Designing a small binder for a Synergistales cell division protein

A tryptophan sits among leucines on a helix of this Synergistales cell division protein, with strands and loops completing the site around it. The binder is a 94-residue miniprotein with four helices. All structures and outcomes here are computed by modelling, and none is measured in an experiment.

Target sequence: MKNPGSDHRAIVLGEQIFVDLWALLGFEGVVCEDPSSVGEILKTLLDGSVSLVVVEEGWFEKVPEFVRNRLSKMQKPVWVAFPGLKSSLG

Starting binder: SDDDLEEIIRLLARLLKHMIDRFNGKEPEKSDEEIIKDVKKLKKLKKKLKKDGRDRKLDRIGRKFVRKLVAAAKNGSSEALAEVLREALEALLD

The two are predicted to dock like this:
């Protein structure tokens, strides 16, 4: 869902359940189940319209280190890692 | 219906409290599995509420929350982020 004012997009990125959680709070959801595949979607995240990307801590740690370090240093979008939900359904 | 909205508000408040506790490094009262079930239920209820055109209050709160969280993230303070989460919870509970 696109927000009013394209320069203020806030995206949650990660596994489906984490994305669902943040989308309920108003974030635009982008599902990427495999963190090593994040490079395939970076064009859509880094087009200048996104101000904030929220990721799950555990998921983000599995992003290749070179990519993660570059993303963590960005000022637009700002990348923020939050504690995630357990996905164990035992 | 209005019952669906009330249930959504209660479930969102539980989710926000859980997130605040996790963000602050505190042990949450509810298991993650219970919260995951709440997320799934909320997703269905919110979709139903949007179909009825009754989601304007939630959309307004969400936009304000996102705007404040973006501002807090630019400052880089974890305490500013936690405060935005607390404010969103208070807005849901009036």
């Amino acid at each position: 869902m696109k927000n009013p004012g394209s320069d203020h997009r806030a995206i949650v990125l990660g596994e489906q359940i984490f994305v669902d959680l943040w989308a309920l709070l108003g974030f635009e959801g982008v599902v990427c189940e495999d963190p090593s595949s994040v490079g395939e979607i970076l064009k859509t995240l880094l087009d200048g319209s996104v101000s904030l990307v929220v990721v799950e801590e555990g998921w983000f740690e599995k992003v290749p280190e070179f990519v993660r370090n570059r993303l963590s240093k960005m000022q637009k979008p700002v990348w923020v890692a939050f504690p995630g939900l357990k996905s164990s359904l035992g | 219906s209005d019952d669906d909205l009330e249930e959504i508000i209660r479930l969102l408040a539980r989710l926000l409290k859980h997130m605040i506790d996790r963000f602050n490094g505190k042990e949450p009262e509810k298991s993650d599995e219970e919260i995951i079930k709440d997320v799934k239920k909320l997703k269905k209820l919110k979709k139903k509420l949007k179909k009825d055109g009754r989601d304007r209050k939630l959309d307004r709160i969400g936009r304000k929350f996102v705007r404040k969280l973006v501002a807090a993230a630019k400052n880089g303070s974890s305490e500013a982020l936690a405060e935005v989460l607390r404010e969103a919870l208070e807005a849901l509970l009036d």

What happens with Val66 to Leu, in the binder's third helix? The modelled interface deteriorates sharply. Valine rests against the target's Gly26 and Phe27, whereas the leucine design has no reliable pose. A longer side chain may not fit so close to that loop.

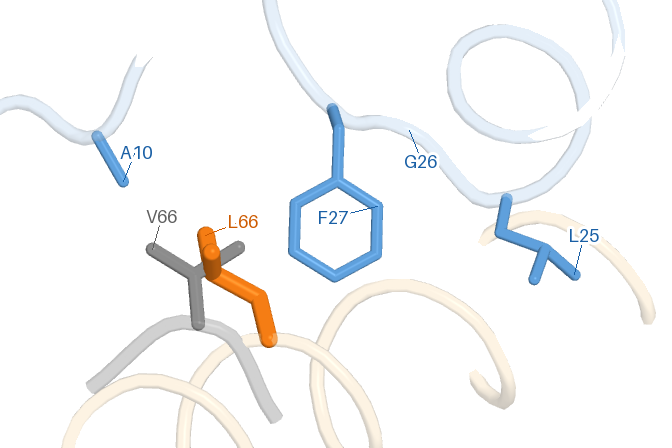
Val66 to Leu beside target Gly26 and Phe27, with the old side chain gray, the new one orange and the target's residues blue. Only one of the repeated predictions is pictured each time, with dashes for its possible hydrogen bonds; the text counts only contacts that most of the models share.

How does Arg22 to Glu, in the first helix, fare? It scores far below the running best. Arginine lies against target Pro83 and hydrogen bonds to the Gly84 backbone. Glutamate reverses the charge and cannot donate that bond, and the binder's placement becomes uncertain.

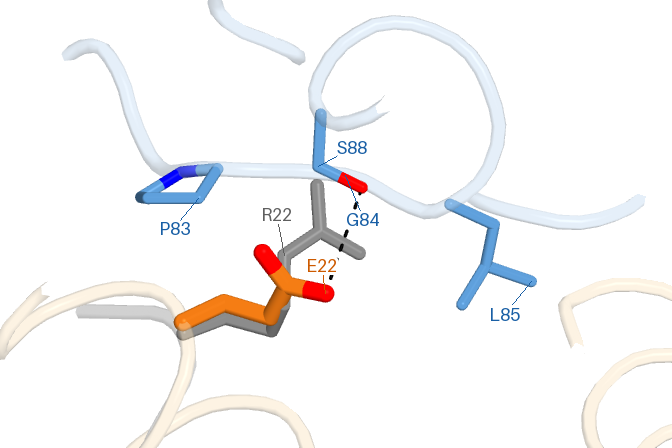
Arg22 to Glu near target Pro83 and Gly84.

What about Ala73 to Phe, in the third helix? This replacement is predicted to be deleterious. Alanine meets Val78 on a target strand, and with phenylalanine no dependable pose emerges, perhaps because the ring needs too much room.

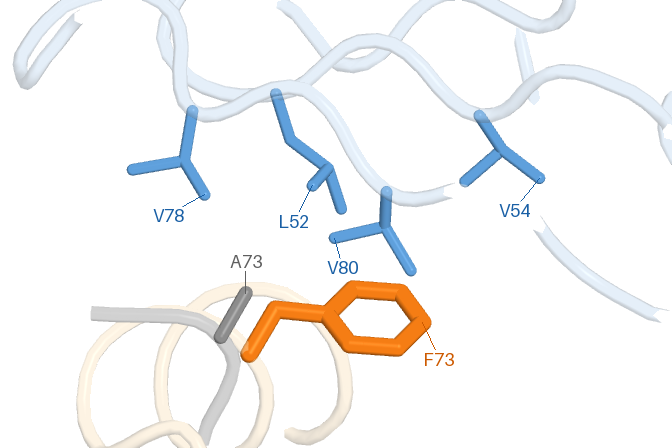
Ala73 to Phe near target Leu52, Val78 and Val80.

What if Asp32 to Glu, Lys46 to Phe and Ala73 to Tyr come together? The design scores far lower. The original residues touch target Lys86, Leu24 and Val78, respectively, but the new complex cannot be modelled with confidence. No single replacement can be blamed, though tyrosine repeats the bulk just tried at 73.

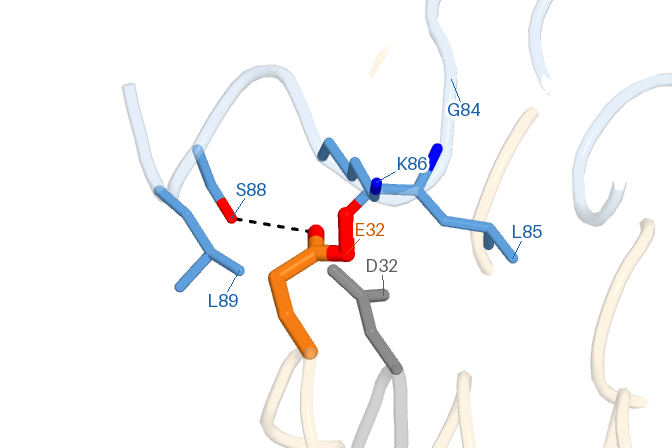
Asp32 to Glu near target Leu85 and Lys86.

What follows from Leu85 to Lys, in the binder's fourth helix? The modelled interface deteriorates. Leucine lies against target Phe82, and lysine leaves the pose unsettled. A charge probably suits this hydrophobic contact poorly.

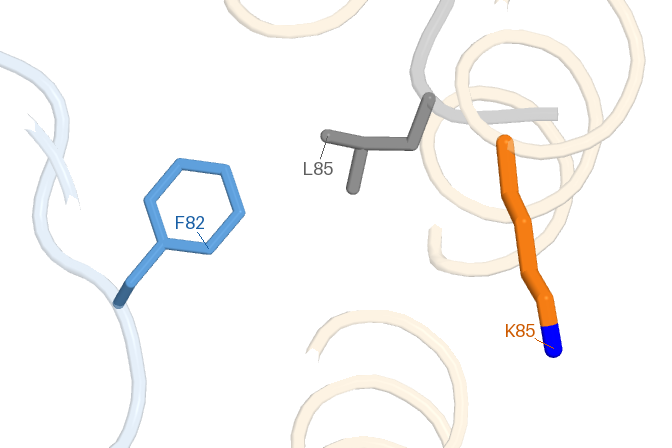
Binder Leu85 to Lys beside target Phe82.

And Ile8 to Tyr, in the first helix? It scores above the starting design and becomes the running best. Isoleucine has no consistent target contact, and tyrosine only grazes target Leu24. Elsewhere, binder Leu81 gains target Phe82, while binder Arg22 and Lys46 lose their packing on target Pro83 and Leu24. These shifts do not clearly explain the gain.

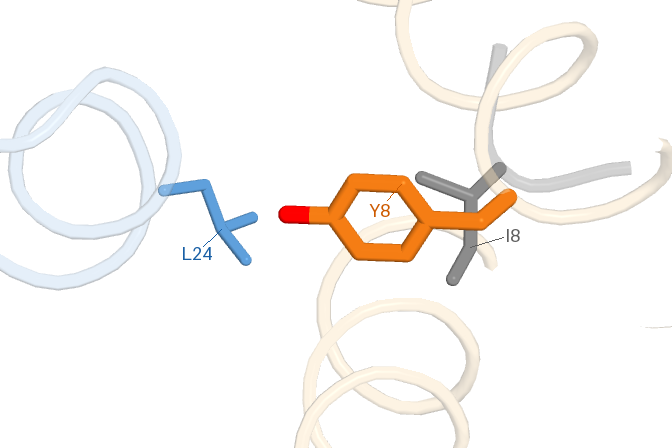
Ile8 to Tyr near target Leu24.

With Tyr8 carried forward, what does Val66 to Pro do? It is predicted to be strongly deleterious. Proline still touches target Gly26 and Phe27, but the binder's fourth helix loses contacts with target Val80 and Phe82. Proline lacks the backbone hydrogen a helix needs, so it may distort the third helix and shift its neighbour.

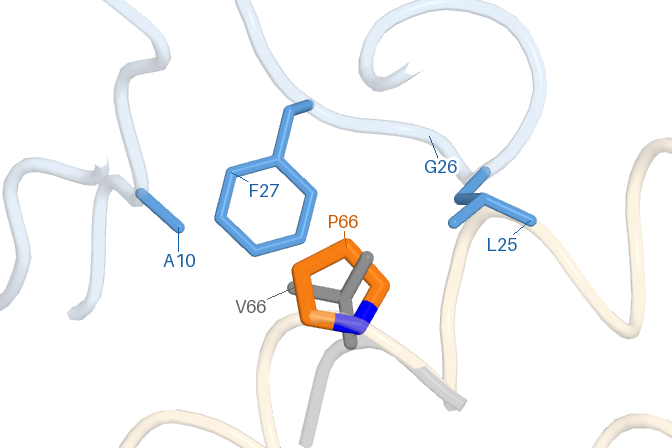
Val66 to Pro beside target Gly26 and Phe27.

How does Tyr8 to Val compare? It scores about level, so tyrosine stays. The faint touch on target Leu24 disappears, while binder Lys46 regains that residue and hydrogen bonds to its backbone. The aromatic ring itself seems dispensable.

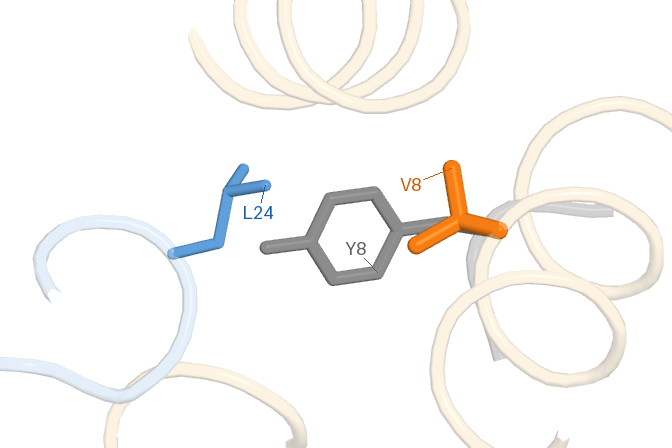
Tyr8 to Val near target Leu24.

What comes of Ala73 to Ile? The design scores below the running best. Alanine now touches target Leu52, and isoleucine reaches Val80 and Phe82 as well. However, binder Met19 loses target Trp22 and Leu25, and binder Leu81 loses Val80. As with the rings tried here, added bulk may disturb the fit around it.

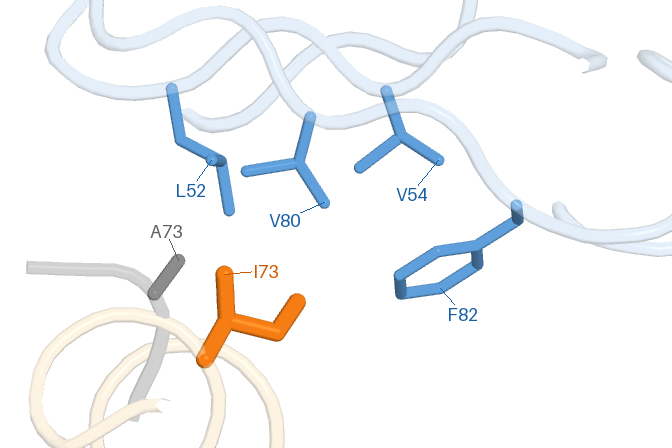
Ala73 to Ile among target Leu52, Val80 and Phe82.

What does His18 to Trp bring to the first helix? The modelled interface improves, and Trp18 is kept. Histidine only brushes target Leu85, whereas tryptophan settles against it, and binder Asp32 gains a hydrogen bond to the target's Lys86 backbone. The broader, more hydrophobic ring plausibly steadies this loop, although binder Leu81 loses contact with the nearby strand.

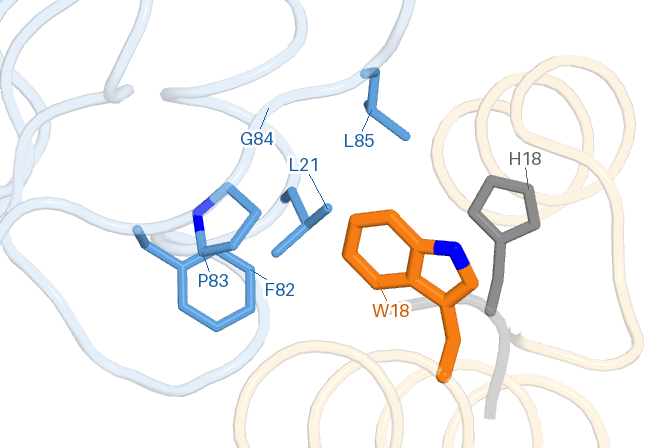
His18 to Trp near target Leu21, Gly84 and Leu85.

Does Val39 to Ile, in the second helix, change anything? It is predicted to be neutral and is not adopted. Both residues cover target Ile17, Asp20 and Leu21, though isoleucine lets go of Leu24. Either branched hydrophobic side chain appears to suit this helix face.

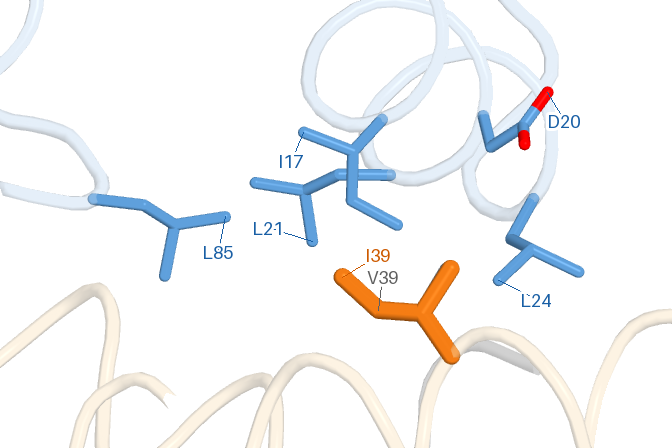
Val39 to Ile against target Ile17, Asp20, Leu21 and Leu24.

One turn along, how does Leu42 to Lys fare? The modelled interface deteriorates greatly. Leucine pairs with target Leu24, and with lysine the model finds no convincing arrangement. Burying a charge between the helices is the likely cost.

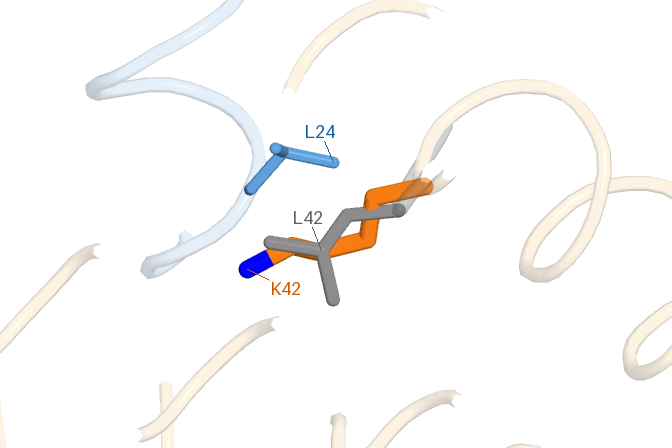
Leu42 to Lys beside target Leu24.

What is the effect of Leu69 to Met, in the third helix? It is predicted to be beneficial and joins the running best. Methionine keeps leucine's contacts with target Trp22 and Phe27 but drops Leu52. Meanwhile, binder Phe65 gains Trp22 and binder Ala73 regains target Val78. A flexible, unbranched chain may let the helix sit better against the aromatic rings.

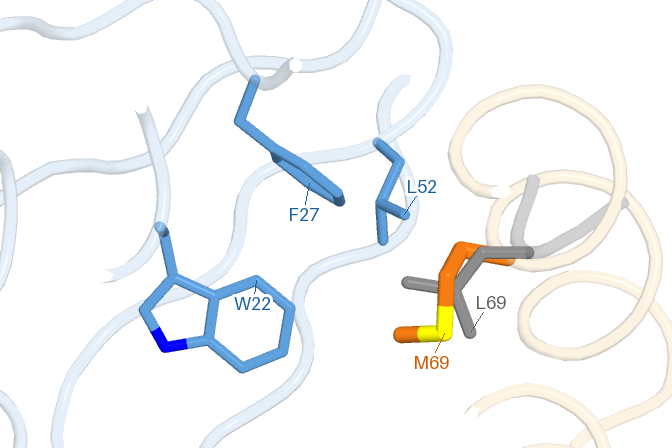
Leu69 to Met near target Trp22, Phe27 and Leu52.

What about Lys43 to Arg, in the second helix? The modelled interface is essentially unchanged, and lysine stays. Both form a salt bridge with target Asp20, and arginine also touches target Leu24. Either positive side chain seems to serve.

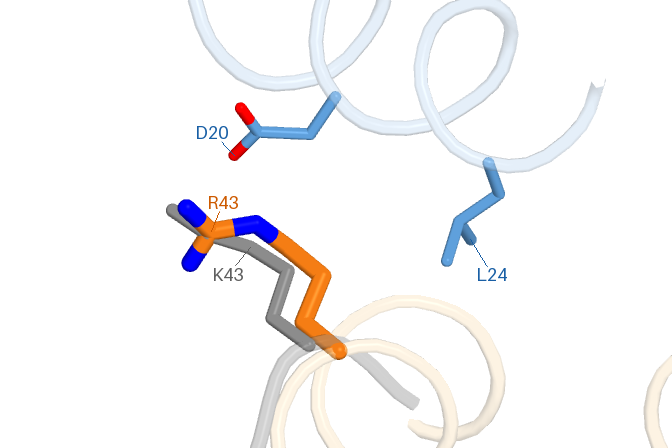
Lys43 to Arg beside target Asp20 and Leu24.

How does Arg22 to Lys turn out? It scores about the same, leaving arginine in place. Lysine keeps target Pro83 but gives up the Lys86 contact and the hydrogen bond to Gly84. Set beside the glutamate design, this suggests that charge matters more than that particular bond.

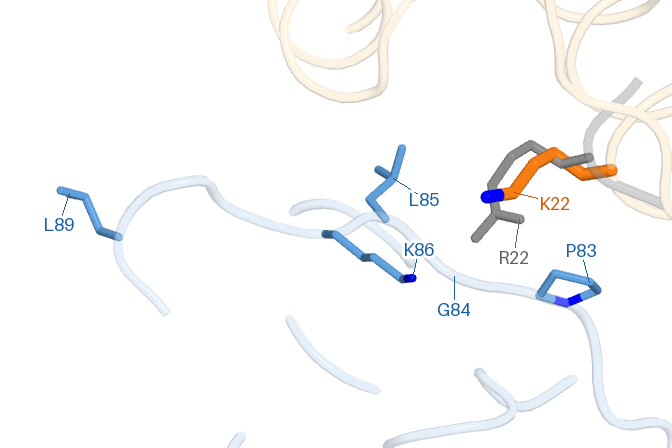
Arg22 to Lys near target Pro83, Gly84 and Lys86.

And Asp32 to Leu, in the second helix? The predicted effect is neutral, so aspartate remains. Leucine still meets target Leu85 but loses Lys86, including the backbone hydrogen bond. Binder Arg22 now bonds to that backbone, which may compensate.

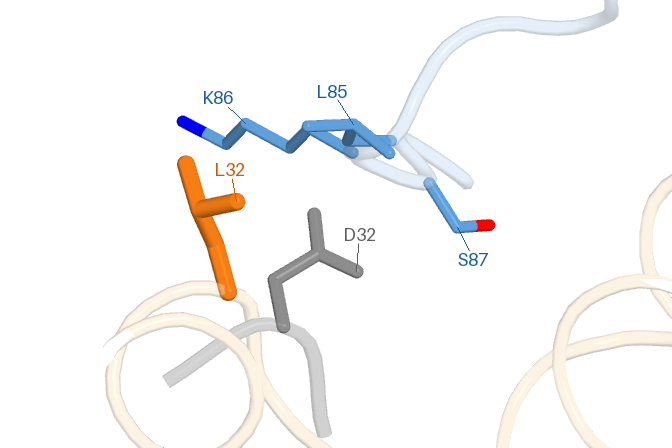
Asp32 to Leu near target Leu85 and Lys86.

What happens when Phe23 to Val, Lys30 to Thr and Lys43 to Arg are combined? The design scores above the running best, and all three are carried forward. Valine keeps the first helix's contact with target Phe82, loop position 30 has no lasting target contact before or after, and arginine again holds target Asp20 while reaching Leu24. Arg43 was neutral alone, so the gain probably involves the other replacements, but the contacts do not show how.

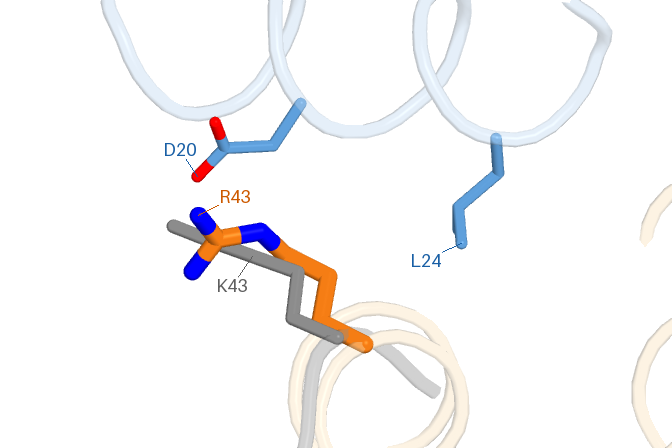
Lys43 to Arg, one of the combined replacements, beside target Asp20 and Leu24.

What do Met69 to Lys, Ala73 to Ser and Lys74 to Glu do together in the third helix? They are predicted to be highly deleterious. Position 69 loses target Trp22 and Phe27, position 73 loses Leu52, and position 74 loses its light touch on Val78. Polar side chains probably cannot hold this hydrophobic surface, though their separate effects are unknown.

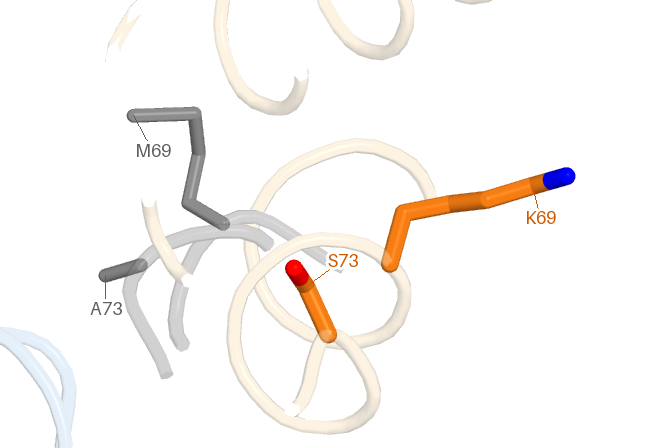
Met69 to Lys and Ala73 to Ser, with the old binder laid onto the new pose and no target residue near enough to draw.

The best design overall carries Ile8 to Tyr, His18 to Trp, Phe23 to Val, Lys30 to Thr, Lys43 to Arg and Leu69 to Met. It scores far above the start, with a confidently predicted interface.

Final binder: SDDDLEEYIRLLARLLKWMIDRVNGKEPETSDEEIIKDVKKLRKLKKKLKKDGRDRKLDRIGRKFVRKMVAAAKNGSSEALAEVLREALEALLD

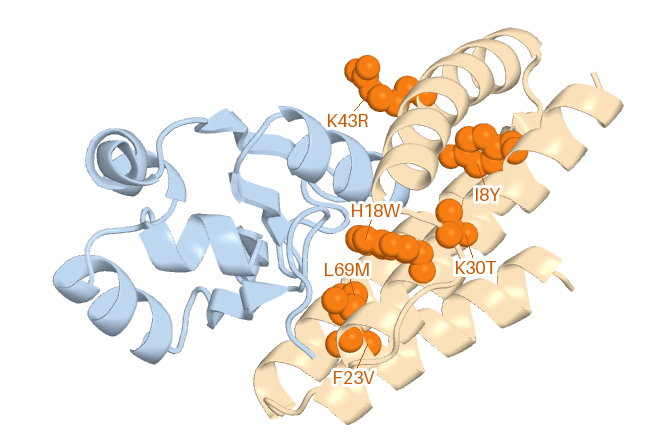
The whole final complex, with the target pale blue, the binder pale orange and side chains that differ from the start as orange spheres.

For this target, the predictions favor broad hydrophobic cover. Binder Leu15, Met19, Val39 and Leu42 cover the target helix bearing Leu21 and Leu24, while binder Phe65 and Met69 meet target Trp22 and Phe27. Binder Val23 and Leu85 rest on target Phe82, and a large ring at binder position 18 suits target Leu85. Compact residues are favored where the third helix seems to come close: valine at 66 and alanine at 73. Arginine or lysine suits both position 43, opposite target Asp20, and position 22, beside target Pro83. Positions 8 and 32 allow some variety.

The predictions argue against lysine at binder positions 42 and 85, glutamate at 22, leucine or proline at 66, bulk at 73, and making the third helix's contact face polar.